# Tuning a minibinder against a phage endolysin

The most distinctive residue of this site is a phenylalanine on one of the target's helices, with side chains from two binder helices gathered around its ring. The target is an endolysin from Caudoviricetes, possibly just one domain of it, and the binder is a 64-residue miniprotein.

Target: MTDSKKLTDADIARAAKALVVSQAKVRAILDVEAPRGGFQDDGQVTILFEPHKFSEYTGGRFDKSHPHLSNPVWGAVPYSSYASQHGKLQQAVALDRDAALRATSWGIPQILGNNWKKVGAASLQDFINRMFRSEGAQLDLMVAFIQSDTELWNALKRGDWATVARKYNGSQYRKNQYDVKLAAAHRKFGGN

Starting binder: SYLERLERKLARFRAGELLYEEAIALWADAKRVYRRAKRRGDPLAEEIVRLMEEAGFDGVESFD

Here is the predicted structure of the unmutated complex.
């Protein structure tokens, strides 16, 4: 039985058309940069709550009272399981809803909620509602994210995998061989 | 009624106006009500699926 929340061939085709690239390139990015599904087994959106972002967005207001949710130092609060993330987010929402939702990475693309304008959502709540819909809707937001960065989008069109890897992973992309992995995934899906 | 409340929340969801905590609760409550209705042969189960799919909630088959 098909899981209707999962990506379909139609979703991939739509993304490829919007980006003006082959479906092989879309599949390559998903394979390398988005290996996790967009929903957990219980049907909730895959998220990661970021305590250092919550601290940043609240001016450190909760660092002392709620050190398990709010800490200015990246990595000082160990990430708990993905299954626990919605529970953590709900606790943070009770403290400061806007900051908590902005401090969370959402769905297949793991887009930080703070970037809701960048991907063309009408509001933070619109962004989140789209993330709850389906992996296809999450992919549409990933497409918008790529389109918002002209250098990234042009690199993808020309198959410049080093530039794509750098834009997605930062200046250290070669240490994890992301450019090599993208090129290999593209060949795997029938590119070149 | 439950359906009236669900319809109002789904309308807000389509408009991009449903709060995060409401979306979490909506999914959990819909699954619970669906399962109870299905065990009882209550056509409410079919109505829940129809309304959620119309609002863009794919994958309600996981309710089973």

All structures and rankings here come from computer predictions, not experiments.

That phenylalanine is the target's Phe132, initially contacted by the binder's Phe13, Tyr20, Ala23 and Ile24. Every mutation below is in the binder, and each variant is compared with the reference, meaning the best design so far.

## Gly56→Leu and Val60→Ile

Both positions lie in the binder's C-terminal loop. Gly56 grazes the target's Arg133, while Val60 has no lasting contact.

The variant ranks far lower, and the prediction cannot place it reliably. Added bulk may disturb the loop, but either mutation could be responsible.

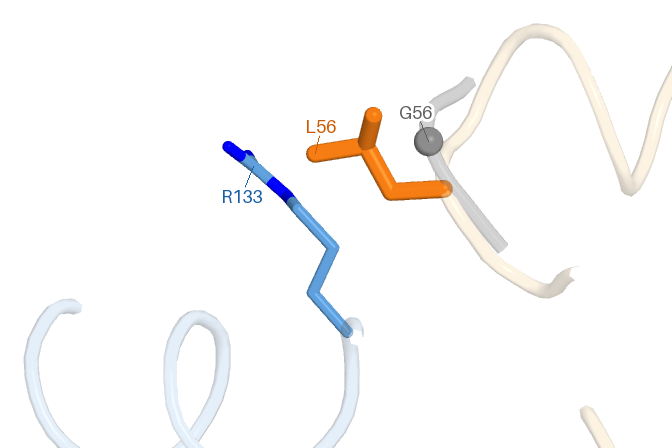
Gly56→Leu near the target's Arg133, overlaid on the reference pose, with the old side chain gray, the new one orange and target residues blue. Dashes in these pictures mark polar contacts in a single prediction; only those that persist from model to model count as bonds in the text.

## Ile24→Thr

Ile24, on binder helix 2, rests against the target's His86 and Phe132.

Threonine ranks far lower, with no dependable binding mode. It keeps the β-branch but is smaller and polar, and its hydroxyl may be a poor neighbor for the phenyl ring.

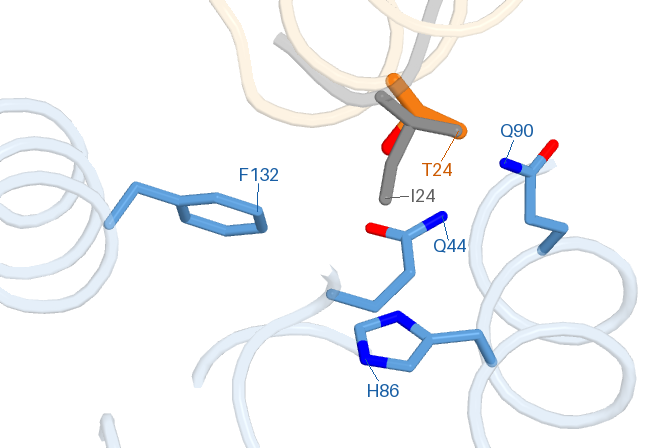
Ile24→Thr among the target's Gln44, His86, Gln90 and Phe132.

## Ile24→Val and Lys31→Arg

Ile24 is again the residue against the target's His86 and Phe132. Lys31, farther along helix 2, has no persistent partner.

This pair ranks higher and becomes the reference. Val24 keeps the contact with target Phe132 and exchanges His86 for Gln44, adding a hydrogen bond that involves the backbone. Arg31 only brushes target Asp41 and Asp42, and binder Tyr20 now reaches target Ile128. A smaller nonpolar side chain may let the helix settle better, though arginine near two acids could also help.

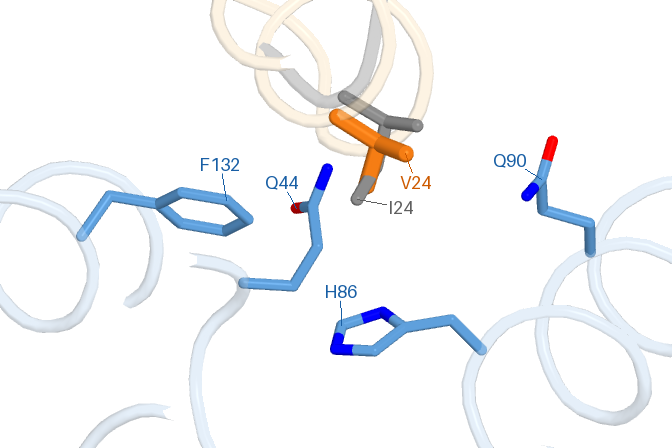
Ile24→Val among the target's Gln44, His86, Gln90 and Phe132.

## Phe13→Arg and Tyr20→Trp

Phe13, on helix 1, lies against the target's Asn129, Phe132 and Arg133. Tyr20, on helix 2, hydrogen-bonds to target His86 and sits in a pocket lined by Leu89, Gln90, Val93, Leu101, Trp106, Ile128 and Phe132.

The ranking falls far below the reference, and no convincing complex forms. Tryptophan lacks the hydroxyl and may be too wide for the pocket, while Arg13 would bring positive charge beside target Arg133. Either could be enough.

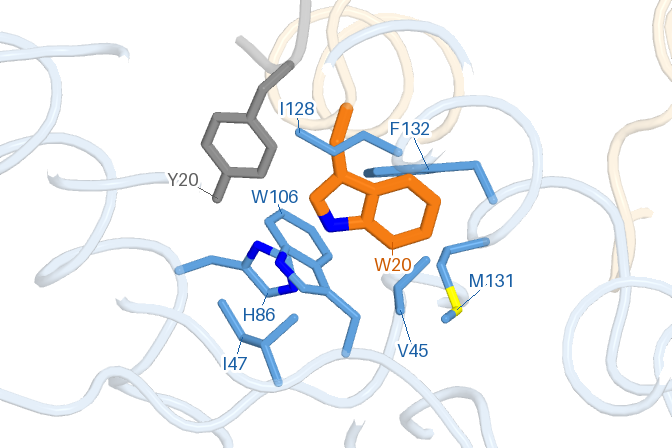
Tyr20→Trp overlaid on the reference pose, near the target's Ile47, His86, Trp106, Ile128 and Phe132.

## Val24→Thr

Val24 touches the target's Gln44 and Phe132 and has its backbone hydrogen bond with Gln44.

This variant ranks far lower, its placement uncertain. The comparison is unusually clean, because threonine has nearly valine's shape, with a hydroxyl replacing a methyl. Together with Ile24→Thr, it suggests that polarity is the problem: the hydroxyl probably gives up water without finding a good partner.

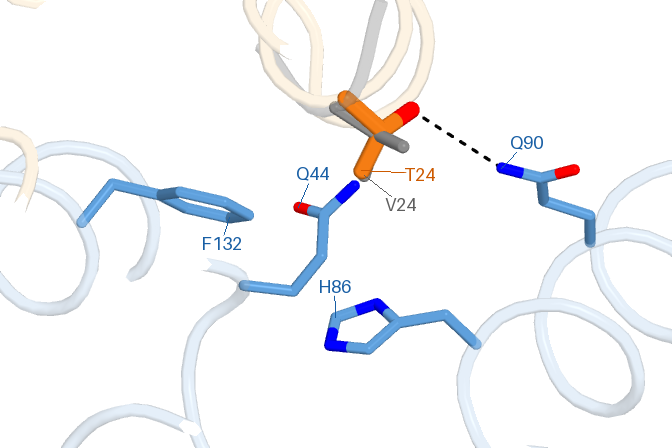
Val24→Thr among the target's Gln44, His86, Gln90 and Phe132.

## Trp27→Leu and Gly56→Asp

Trp27, on helix 2, leans on the target's Lys5 and Gly43 and hydrogen-bonds to the Asp42 backbone. Gly56 has only a glancing contact with target Arg133.

The variant ranks higher, so both mutations carry forward. Leu27 sits against target Gly43 and Gln44, and Asp56 against Arg133. Binder Arg31 gains a hydrogen bond to the target's Asp42 backbone, while binder Gly59 loses its bond to target Ser4. Leucine may fit this target loop more easily, and aspartate should suit a basic neighbor, but their contributions cannot be separated.

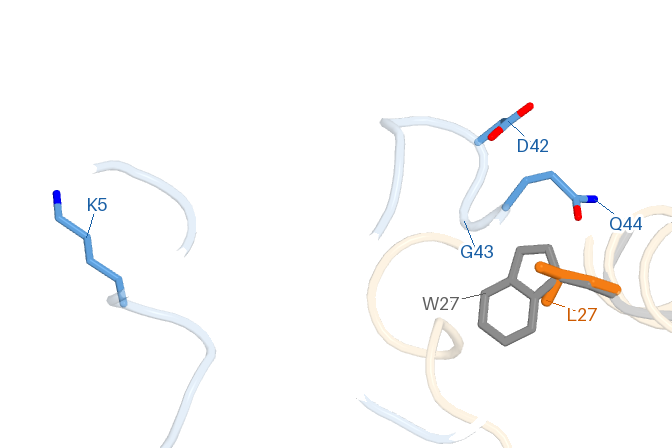
Trp27→Leu beside the target's Lys5, Asp42, Gly43 and Gln44.

## Ala23→Val

Ala23, on helix 2, presents its methyl group to the target's Phe132.

Valine ranks lower. It still touches that ring, but binder Arg31 loses its hydrogen bond to target Asp42. There is probably little spare room here, so a branched side chain may nudge the helix out of position.

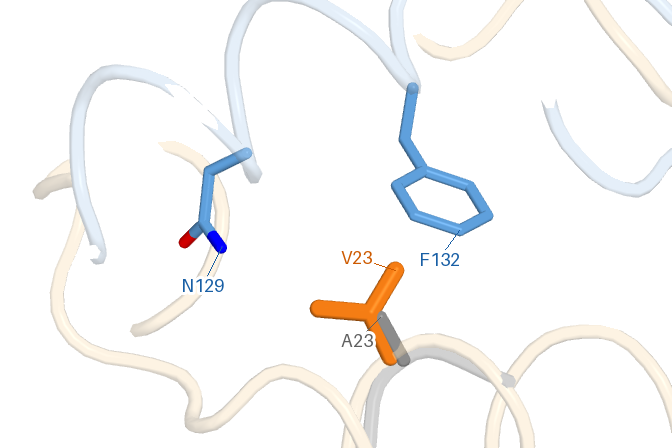
Ala23→Val next to the target's Asn129 and Phe132.

## Glu21→Asp and Ser62→His

Glu21, on helix 2, forms a salt bridge with the target's Arg97. Ser62, near the C-terminus, skims target Asp41, Asp42 and Gly43.

Together they rank far lower and yield no trustworthy pose. Aspartate keeps the charge but may be too short for the bridge, and histidine may crowd the target loop. Neither is tested alone.

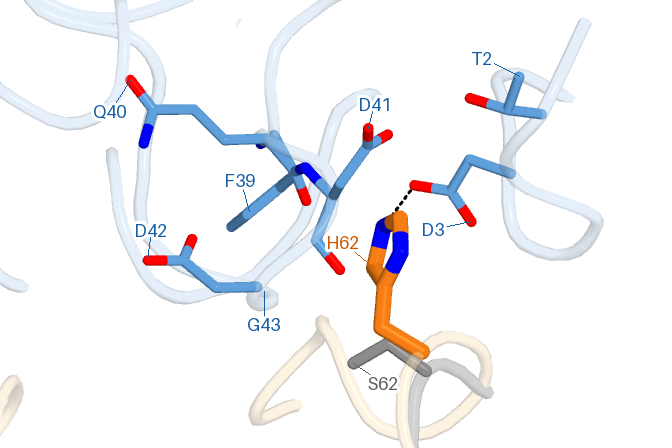
Ser62→His near the target's Phe39, Asp41, Asp42 and Gly43.

## Tyr20→Ile and Asp56→Gly

Tyr20 occupies the target's largely hydrophobic pocket and bonds to His86. Asp56 lies against target Arg133.

The variant ranks far lower, with its position on the target unresolved. Earlier references dock with Gly56, so suspicion falls mainly on Ile20, which has neither tyrosine's reach nor its hydroxyl. Losing the aspartate may add to the drop.

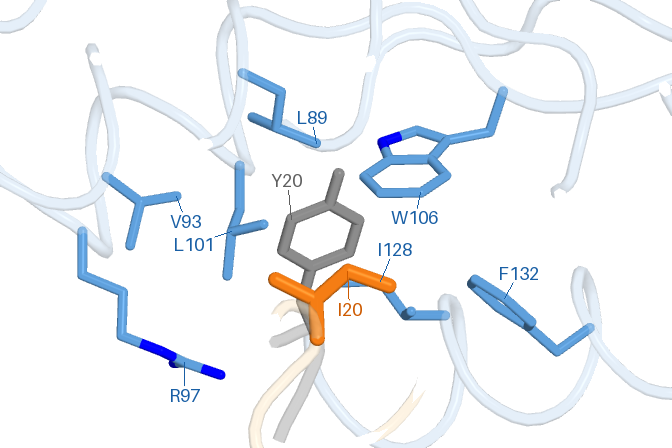
Tyr20→Ile among the target's Leu89, Val93, Leu101, Trp106, Ile128 and Phe132.

## Glu17→Ser and Leu18→Tyr

Both residues belong to the loop between helices 1 and 2, and both make backbone hydrogen bonds with the target's Asn129.

A far lower ranking follows, without a credible docked structure. Backbone bonds could in principle survive either mutation, so the contacts do not explain this. The side chains may help hold the loop in shape.

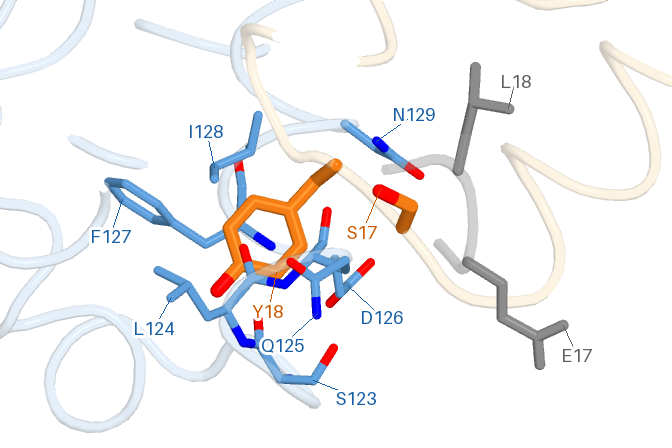
Leu18→Tyr and Glu17→Ser overlaid on the reference pose, along the target's Ser123 to Asn129.

## Phe13→Tyr and Ala23→Thr

Phe13 contacts the target's Asn129, Phe132 and Arg133, and Ala23 meets Phe132 as well.

This combination ranks lower. Tyr13 hydrogen-bonds to target Asn129 but leaves Arg133, while Thr23 stays on Phe132. Binder Leu18 gains a backbone bond with target Gln125, and Leu27 reaches Phe132. However, binder Gly16 loses its bond to target Asp126, and Glu17 and Leu18 lose theirs to Asn129.

The new contacts apparently do not make up for the lost loop bonds. The hydroxyl on Tyr13 may compete for Asn129, or Thr23 may crowd the interface as valine seems to.

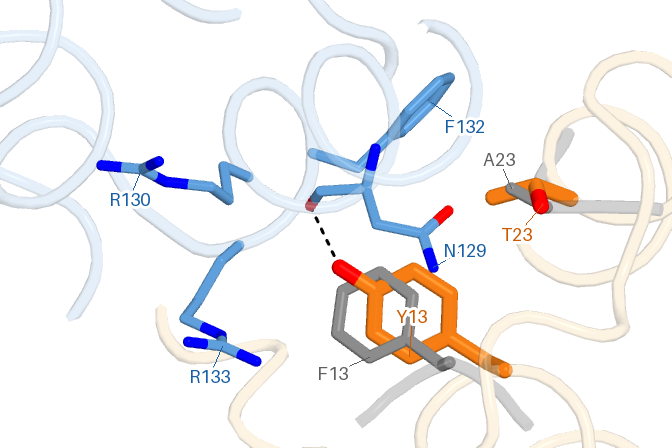
Phe13→Tyr and Ala23→Thr near the target's Asn129, Phe132 and Arg133.

## Asp58→Gly

In the reference, loop residue Asp58 touches the target's Phe39 and Ser134 and shares a backbone-to-backbone hydrogen bond with Arg133.

Glycine ranks higher and is kept. Its backbone now pairs with those of both target Phe132 and Arg133. Binder Ser62 gains a hydrogen bond to the target's Asp42 backbone, while Arg31 lets go of that residue. Glycine's small size and flexibility probably let the loop approach the end of the target helix more closely.

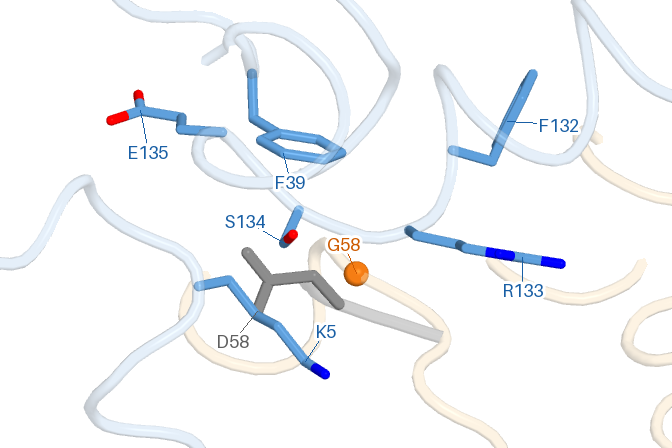
Asp58→Gly near the target's Phe39, Phe132, Arg133 and Ser134.

## Asp29→Glu and Ser62→Ala

Asp29, on helix 2, makes no regular contact with the target. Ser62 touches target Asp42 and hydrogen-bonds to its backbone.

The ranking is essentially unchanged, and the reference stays. Glu29 has no steady partner either, and Ala62 still touches Asp42 without the hydrogen bond. That bond seems to contribute little, unless the two mutations offset each other.

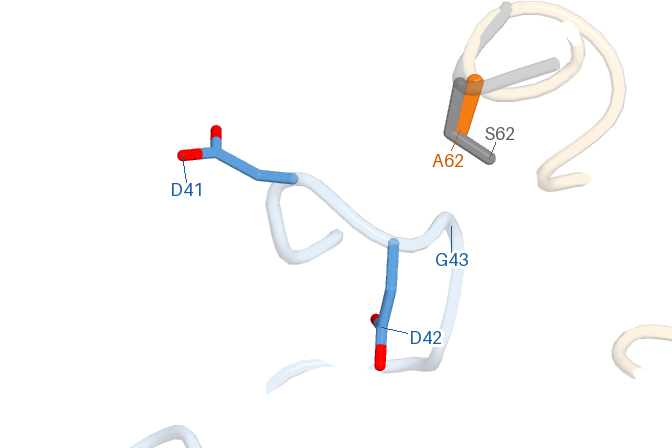
Ser62→Ala beside the target's Asp41, Asp42 and Gly43.

## Ala15→Lys

Ala15 sits on helix 1 and has no consistent target contact.

Lysine ranks about level with the reference and is not adopted. It too stays clear of the target, which probably explains the tolerance. Elsewhere, binder Arg31 touches target Asp42 and binder Glu61 touches target Ser4, to no evident benefit.

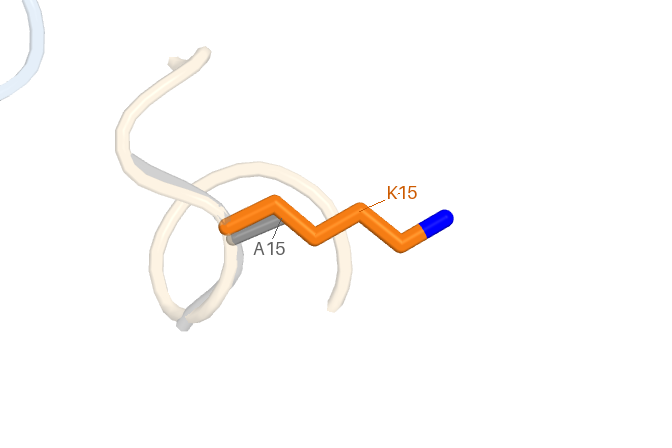
Ala15→Lys, with no target residue near enough to draw.

## Leu18→Glu and Phe57→Leu

Leu18 makes a backbone hydrogen bond with the target's Asn129. Phe57, in the C-terminal loop, rests on target Phe132.

The variant ranks far lower and finds no well-defined pose. Leu57 gives up a contact between aromatic rings, and a charge at position 18 may unsettle the loop between the helices. The blame could lie with either or both.

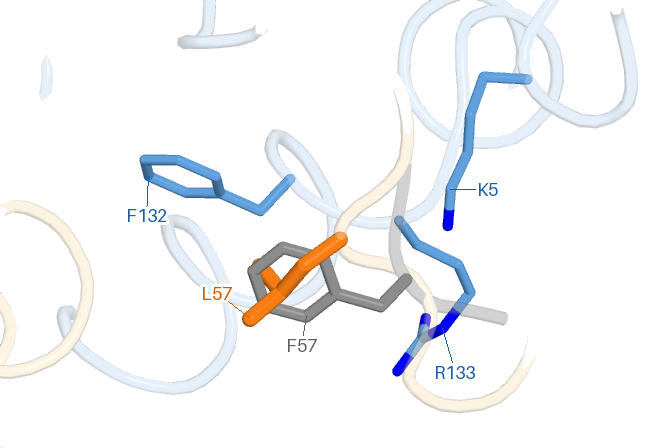
Phe57→Leu near the target's Lys5, Phe132 and Arg133.

## The best design and what the target wants

The best design is the reference produced by Asp58→Gly, which also carries Ile24→Val, Trp27→Leu, Lys31→Arg and Gly56→Asp. It ranks far higher than the start, and its interface is predicted with confidence.

Final binder: SYLERLERKLARFRAGELLYEEAVALLADARRVYRRAKRRGDPLAEEIVRLMEEADFGGVESFD

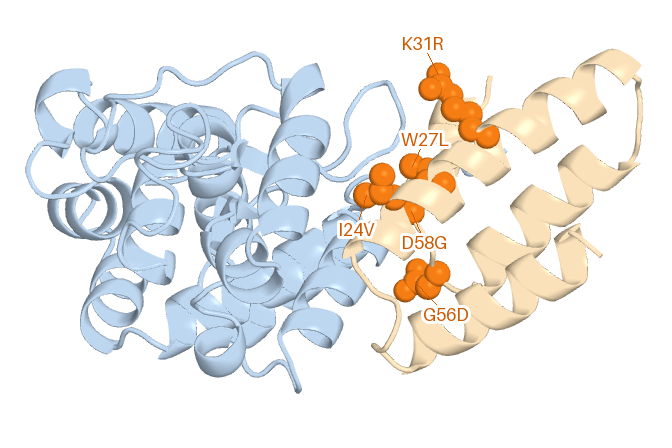
The final complex, with the target pale blue, the binder pale orange and side chains that differ from the start as orange spheres.

The predictions favor a close, nonpolar fit around the target's Phe132, with phenylalanines at binder positions 13 and 57 and a small alanine at 23. Binder Tyr20 fills the adjoining pocket and bonds to target His86. Both of its replacements rank far lower, though each comes with a second mutation. Position 24 favors a nonpolar β-branched residue, with Val24 and Leu27 finally resting against target Gln44.

Polar contacts surround this core. The binder's loop at 16–18 makes backbone bonds with target Asp126 and Asn129, and Gly58 pairs with the backbone of target Phe132 and Arg133. In the final model, binder Glu21 and Asp56 form salt bridges with target Arg97 and Lys5, respectively. Binder positions 15 and 29 look tolerant, as does alanine at 62.

The clearest things to avoid, according to the predictions, are threonine at 24 and extra bulk at 23. On the weaker evidence of paired mutations, they also favor leaving binder Phe13, Glu17, Leu18, Tyr20, Glu21 and Phe57 as they are.